# A two-helix minibinder against the sporulation protein YabP

The target is YabP, a protein associated with spore formation in Bacillota; the chain used here may be only one domain of it. All structures and binding outcomes below come from computation, not measurement, and experiments could disagree with them.

Target sequence: MGYDNERPAPHHVVLEERGSLSISGVNDVESFDDRSVTMTTVAGTMVVSGEGLHIEKFSMDGGDLRVEGKINAITYEDDRPGESAGFFSRLFR

Starting minibinder, 66 residues: SIPEKQIAFIYRLLARGIKKGRDIEFIRKNAVRILSGFVPPDQLEYVERVVEELLEEALEEVKANN

Co-folded model of the target and the binder:
């Protein structure tokens, strides 16, 4: 009897009407302004670019983030240094 | 009411925004919006007060670490 129950939290990105973006698997929101939102997710660092952006909802326990505004781009930054927290980067200089 | 993890997240968001030179009123409004999802609508003044206290602490922390 095998269930695959040890996977990481799912990461889904749902864009509605190019104006409401729902993201799961979010570990932290690093920074944002009205033109960009940068977050860490189980699938890597993700940047949402747009205009008039704001965060409508975010739950640390659920890892669910809602961004609203005009969405221009969704970009993953796979080559960012220190994919773990900066603490570990300091240890391994 | 508001989970401790959520309070800690809001504090970090405010502190990072201050460090990056973001518009303080913008990050304050977003922090209020995020936290108001955890309380009934009639507790908005409480959320606003919590955010103001966290913002004051974050401003002091960023200042102390520079």
């Amino acid at each position: 009897m095998g269930y695959d129950n040890e996977r990481p939290a799912p990461h889904h990105v749902v864009l509605e009407e190019r104006g409401s973006l729902s993201i799961s698997g979010v570990n932290d929101v690093e920074s944002f302004d009205d033109r960009s939102v940068t977050m860490t997710t189980v699938a890597g660092t993700m940047v949402v670019s747009g205009e008039g952006l704001h965060i409508e909802k975010f739950s640390m326990d659920g890892g669910d983030l809602r961004v609203e505004g005009k969405i221009n781009a969704i970009t993953y930054e796979d080559d960012r240094p220190g994919e773990s927290a900066g603490f570990f980067s300091r240890l391994f200089r | 009411s508001i989970p401790e993890k959520q309070i800690a997240f809001i504090y970090r968001l405010l502190a990072r925004g201050i460090k990056k030179g973001r518009d303080i009123e913008f990050i304050r409004k977003n922090a209020v919006r995020i936290l108001s999802g955890f309380v009934p609508p009639d507790q908005l003044e409480y959320v606003e007060r919590v955010v103001e206290e966290l913002l004051e602490e974050a401003l002091e922390e960023v200042k102390a670490n520079n």

The site on YabP is built mainly from two strand segments, D28 to D33 and H54 to S59, with D34, L53, M60 and D61 contributing from loops. It mixes two kinds of surface. V29, F32, I55, F58 and M60 offer hydrophobic contact, while D28, E30, D33, D34, E56 and D61 make the surroundings strongly acidic. The binder lays two helices across it. In helix 1, K5, R12 and R16 pair with target acids, while F9 and L13 sit on hydrophobic residues. R22, in the loop between the helices, reaches F32 and D33. In helix 2, F26, N30, R33, I34 and F38 run along F32 to D34 and H54 to S59. Each mutant below is compared with the incumbent, the best design up to that point.

1. The first mutant carries two mutations, Q6->E in helix 1 and N30->A in helix 2. In the starting design, Q6 hydrogen-bonds to the backbone of target F58 and M60, and N30 packs against F32 and H54 while hydrogen-bonding to the backbone of I55. Predicted binding is reduced, and the starting design stays the incumbent. E6 keeps a hydrogen bond to the M60 backbone but not the one to F58, and A30 retains only F32. A likely reason is lost polar contact, since alanine has no side-chain group to hydrogen-bond with I55, but the pair does not show which mutation costs more.

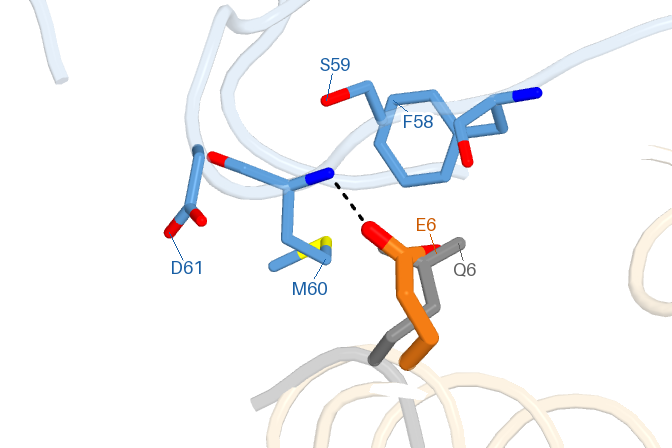
Close-up of Q6->E, with the old side chain in gray, the new one in orange and target residues F58, S59, M60 and D61 in blue. The close-ups each come from a single predicted structure, whose polar contacts are dashed; the text goes by what most predictions agree on, which may be fewer bonds.

2. Next come R16->K in helix 1 and F38->Y in helix 2. R16 forms a salt bridge with target D28, hydrogen-bonds to the backbone of V29 and packs against E30; F38 rests on S59. Predicted binding is greatly reduced, so the incumbent is unchanged. The model gives no reliable placement for this mutant, which leaves no new contacts to interpret. Both changes look conservative, one keeping the positive charge and the other the aromatic ring, and the pair alone cannot say which is responsible.

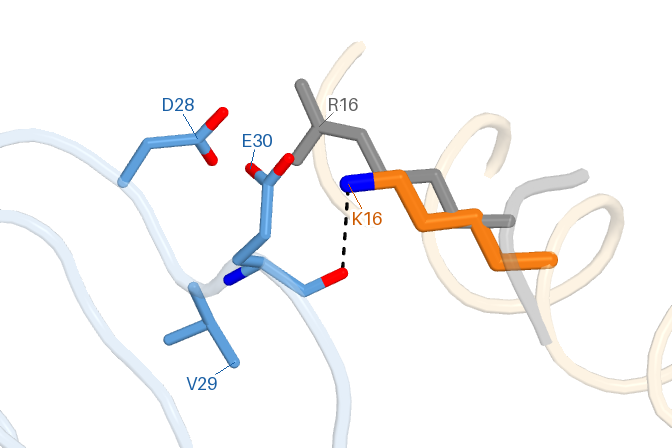
Close-up of R16->K, with target residues D28, V29 and E30.

3. This mutant combines F26->G and N30->S, both in helix 2. F26 covers target F32, D33 and D34, and N30 makes the F32, H54 and I55 contacts already described. The result is a large predicted loss of binding, and the starting design remains the incumbent. Again there is no dependable pose to read. Glycine removes the whole aromatic side chain at position 26, and it also tends to loosen helices, so either effect could contribute; the share due to N30->S is unknown.

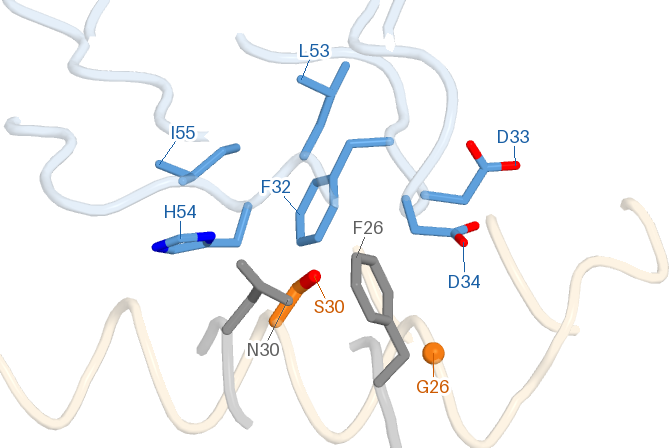
Close-up of F26->G and N30->S, with target residues F32, D33, D34, L53, H54 and I55.

4. Here N30->Q is made alone, lengthening the side chain that touches F32, H54 and the I55 backbone while keeping its amide. Predicted binding is reduced, and the incumbent holds. Q30 still makes every one of those contacts, so the position itself offers no explanation. The differences lie elsewhere: K20 no longer packs on target S31, and R22 loses its hydrogen bond to the F32 backbone. Perhaps the longer side chain shifts the fit slightly, at the expense of these neighbors.

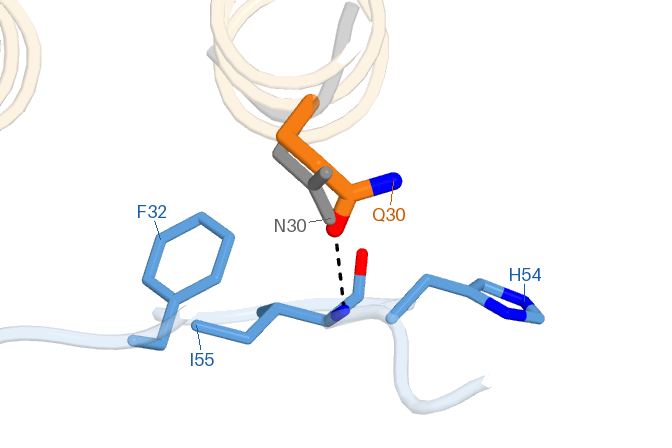
Close-up of N30->Q, with target residues F32, H54 and I55.

5. The single mutation F9->M replaces an aromatic residue in helix 1 that packs against target V29, F58 and M60. Predicted binding is improved, and this mutant becomes the incumbent. M9 keeps F58 and M60 but gives up V29. In return, Q6 now also packs against S59 and M60, and I27 in helix 2 gains contact with F32. Methionine is hydrophobic but slimmer and more flexible than phenylalanine, which may let the surrounding residues settle closer to the target.

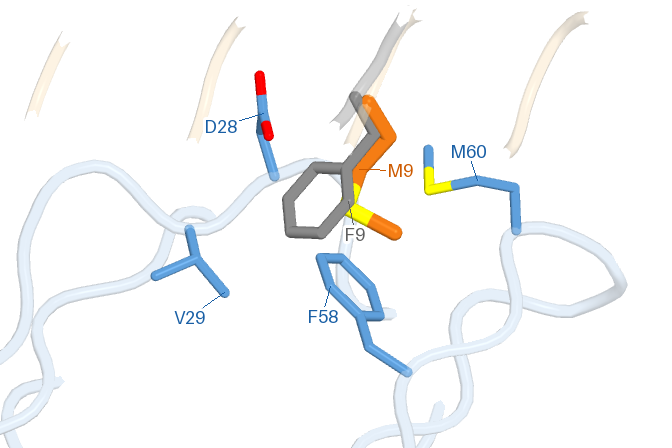
Close-up of F9->M, with target residues D28, V29, F58 and M60.

6. In the new incumbent, Q6 hydrogen-bonds to the backbone of F58 and M60 and packs against S59 and M60. The mutation Q6->D shortens this side chain and makes it negative. Predicted binding is essentially unchanged, so the incumbent is kept. D6 holds on to M60, through both packing and the backbone hydrogen bond, but drops F58 and S59, while K5 additionally packs against D61. The retained M60 contacts may be what matters most here.

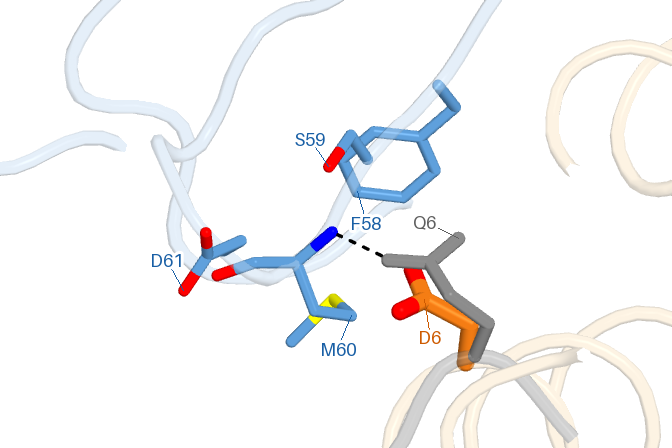
Close-up of Q6->D, with target residues F58, S59, M60 and D61.

7. R16->K returns, this time alone and on the F9->M background. R16 has the same contacts as before: D28, the V29 backbone and E30. Predicted binding is greatly reduced, and the incumbent stays. Strikingly, K16 is modelled with all of those contacts and even a salt bridge to E30, so the contact pattern does not explain the loss. What can be said is that positive charge alone does not appear to be enough at this position.

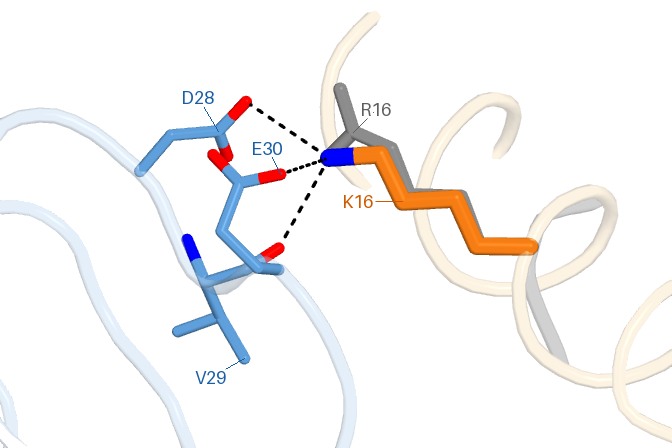
Close-up of R16->K, with target residues D28, V29 and E30.

8. The mutation K5->E reverses the charge of a helix 1 residue that packs against target M60 and forms a salt bridge with D61. Predicted binding is unchanged, and the incumbent is retained. E5 still packs against M60, but the salt bridge is gone, as expected when an acid faces an acid. That bridge probably contributes little to the predicted binding.

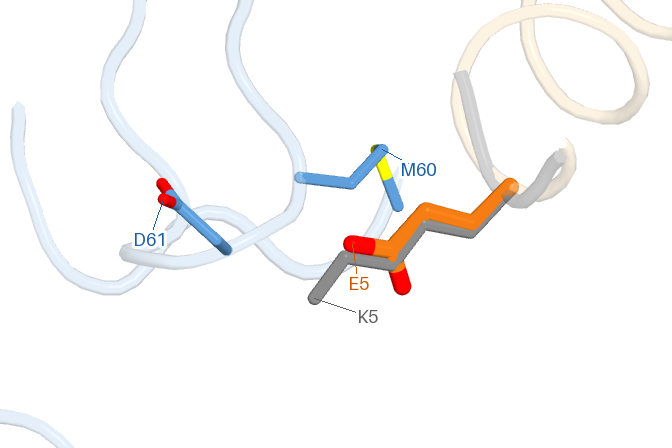
Close-up of K5->E, with target residues M60 and D61.

9. Two mutations fall near the turn between the helices: R22->F in the loop and F26->Q at the start of the helix 2 contacts. R22 forms a salt bridge with target D33 and hydrogen-bonds to the F32 backbone, while F26 covers F32, D33 and D34. Predicted binding drops sharply, leaving the incumbent in place. The model finds no trustworthy arrangement for the mutant. Together the changes remove a positive charge from beside an acid and an aromatic ring from beside F32, a plausible but unseparated pair of costs.

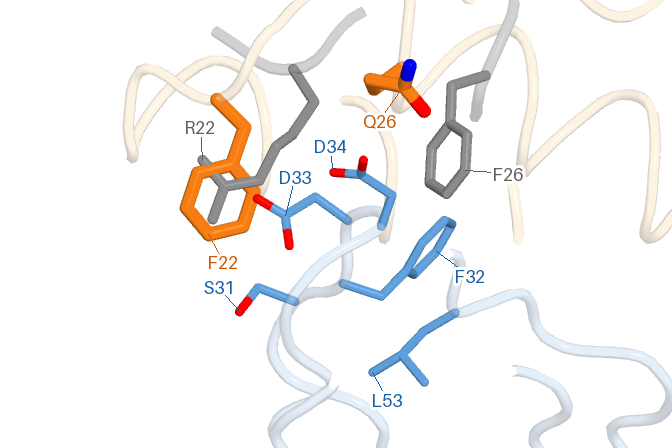
Close-up of R22->F and F26->Q, with target residues S31, F32, D33, D34 and L53.

10. Q6->M and R22->P are made together. Q6 contributes its hydrogen bonds to the F58 and M60 backbone, and R22 its contacts with F32 and D33. This mutant too is predicted to bind far less well, and the incumbent does not change. Its pose is too uncertain to yield contacts. Both replacements lack the polar groups they displace, and proline also restricts the backbone in the loop, so the cause could lie at either position.

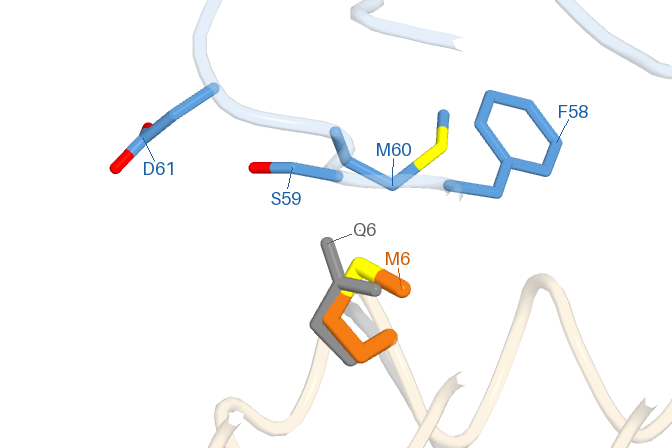
Close-up of Q6->M, laid onto the earlier design's pose, with target residues F58, S59, M60 and D61.

11. K5->E appears again, now joined by G37->N in helix 2. K5 has its M60 packing and D61 salt bridge; G37 has no steady contact with the target. Predicted binding is improved, and the double mutant becomes the incumbent. E5 keeps only M60, as before, whereas N37 hydrogen-bonds to the backbone of E56 and packs against K57. Since K5->E alone made no difference on this same background, the gain most likely comes from N37, which adds polar contact where glycine had none.

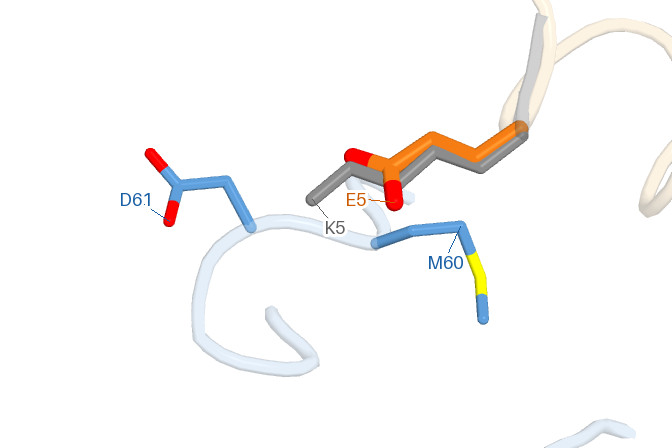
Close-up of K5->E, with target residues M60 and D61.

12. The next pair is Q6->L in helix 1 and I27->N in helix 2. Q6 still makes its polar contacts with F58 and M60, and I27 packs against target F32. A large predicted loss follows, and the incumbent stands. No believable pose emerges. The mutations put a hydrophobic side chain where a polar one was bonding and a polar one where a hydrophobic one was packing, which suits neither spot on chemical grounds, though their effects are not separated.

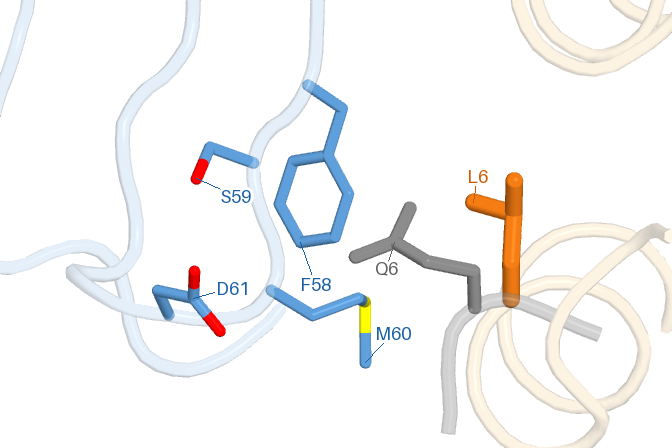
Close-up of Q6->L, with target residues F58, S59, M60 and D61.

13. Q6->E is now paired with R12->H. R12 makes a salt bridge with target D28, and Q6 has its usual contacts around F58 to M60. Predicted binding is reduced, so the incumbent remains. E6 keeps S59 and M60 but loses the F58 backbone, H12 has no steady contact, and R22 loses both its packing and its salt bridge with D33. Weaker charge pairing with the acidic target is a reasonable explanation, though not one that isolates either mutation.

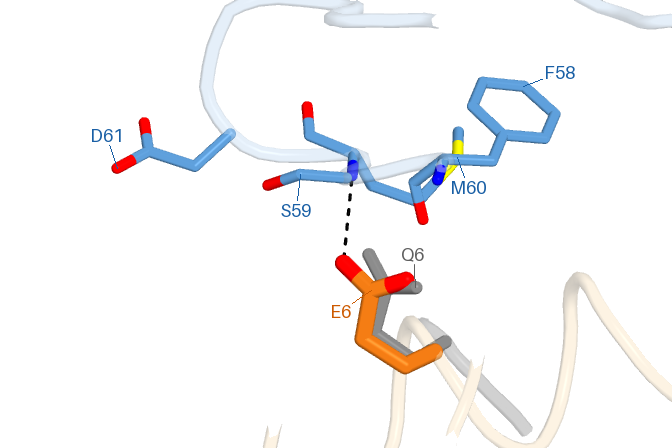
Close-up of Q6->E, with target residues F58, S59, M60 and D61.

14. This mutant joins Q6->D to K20->Q, also in helix 1. Q6 contacts F58, S59 and M60; K20 only packs against target S31. Predicted binding is improved, and the mutant becomes the incumbent. D6 keeps its M60 contacts, while Q20 stays on S31 and adds a hydrogen bond to the E30 backbone, even as R22 loses its own to F32. Q6->D was neutral by itself on an earlier background, so K20->Q is the likelier source of the gain, but it is never tested alone.

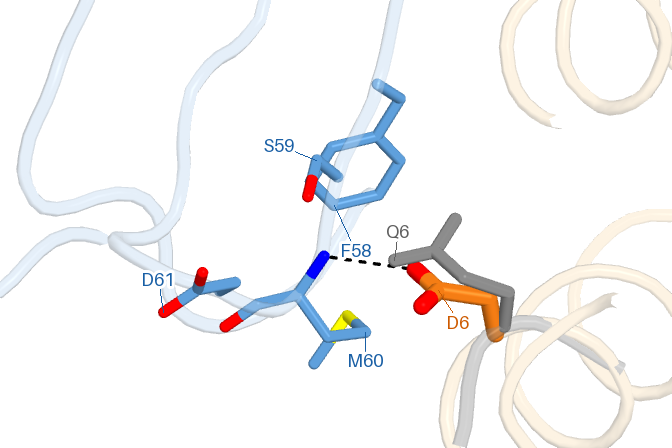
Close-up of Q6->D, with target residues F58, S59, M60 and D61.

15. R12->A and N30->A trim two polar side chains: R12, paired with D28, and N30, in contact with F32, H54 and the I55 backbone. Predicted binding is greatly reduced, and the incumbent is kept. A12 touches nothing steadily and A30 keeps only F32. Alanine can supply neither the charge nor the hydrogen bond, which probably accounts for the loss, in unknown proportions.

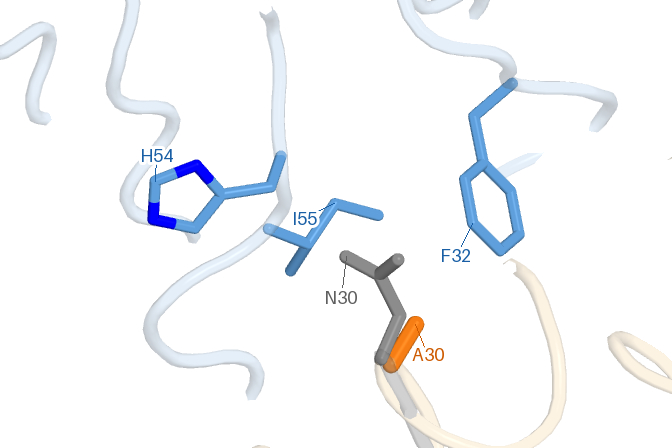
Close-up of N30->A, with target residues F32, H54 and I55.

16. R16->F, made alone, swaps the arginine that engages D28, V29 and E30 for an aromatic residue. Predicted binding falls steeply, and the incumbent survives. The mutant's placement is not reliable enough to describe. A neutral, hydrophobic ring cannot pair with D28, which is probably part of the problem.

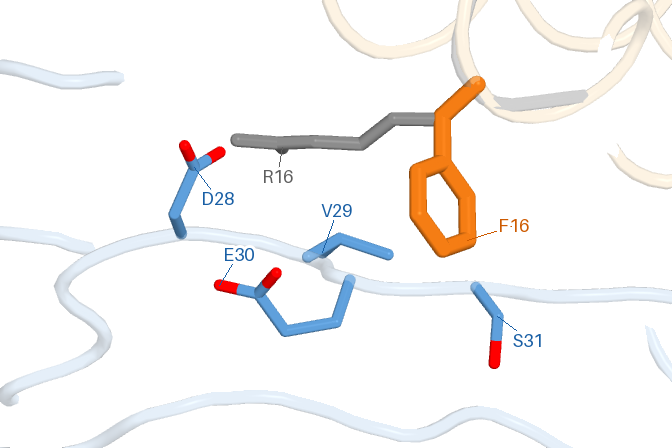
Close-up of R16->F, laid onto the earlier design's pose, with target residues D28, V29, E30 and S31.

17. The last mutant combines D6->I and R16->P. D6 hydrogen-bonds to the M60 backbone and packs against M60, and R16 makes its familiar contacts. Once more predicted binding is greatly reduced, and the incumbent is unchanged. There is no confident structure to compare. Proline both removes the charge and disrupts helices, so it is a likely contributor, but the effect of D6->I cannot be separated.

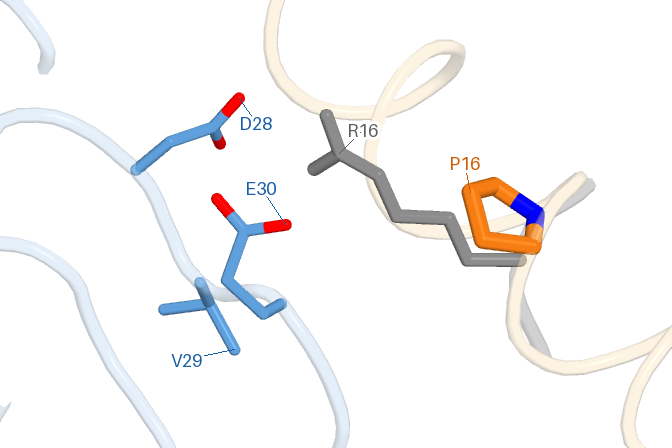
Close-up of R16->P, laid onto the earlier design's pose, with target residues D28, V29 and E30.

The overall best is therefore the mutant from paragraph 14, which carries K5->E, Q6->D, F9->M, K20->Q and G37->N and is predicted to bind far better than the starting design.

Final design: SIPEEDIAMIYRLLARGIKQGRDIEFIRKNAVRILSNFVPPDQLEYVERVVEELLEEALEEVKANN

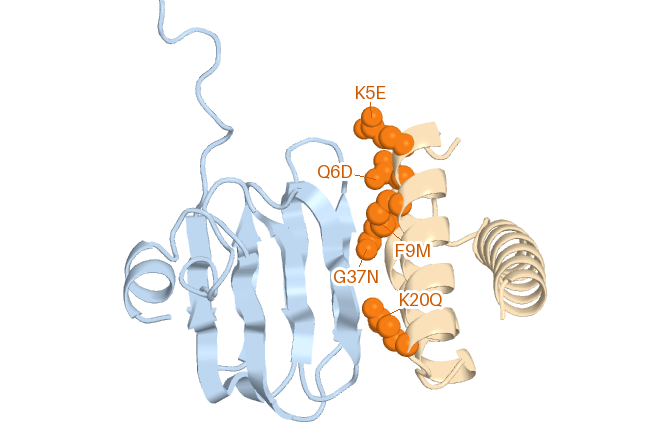
The whole final complex, with the target in pale blue, the binder in pale orange and the side chains that differ from the start as orange spheres.

What this target wants, as far as the predictions go, is a binder that answers its acidic strand with arginine and its hydrophobic patches with well-fitted nonpolar side chains. Position 16 is the clearest case: arginine is favored, and lysine and phenylalanine each cost heavily even alone. Arginine at 12 and 22, facing D28 and D33, also looks worth keeping, though replacements there were tried only in pairs. Not every charge pair matters, since the one between K5 and D61 can be given up freely.

Among the hydrophobic positions, 9 prefers methionine to phenylalanine against F58 and M60. F26 and I27, which meet F32, are best left hydrophobic, with the caution that their polar or glycine replacements always came with a second mutation. Position 30 favors asparagine: even glutamine, with the same contacts, is predicted to do worse. Position 6 accepts glutamine or aspartate near M60, while the hydrophobic residues tried there appear only in failing pairs. Asparagine at 37 and probably glutamine at 20 help by reaching the target's backbone at E56 and E30. The predictions advise against trading these polar contacts for greasy side chains, and against placing proline or glycine where a side chain is doing work.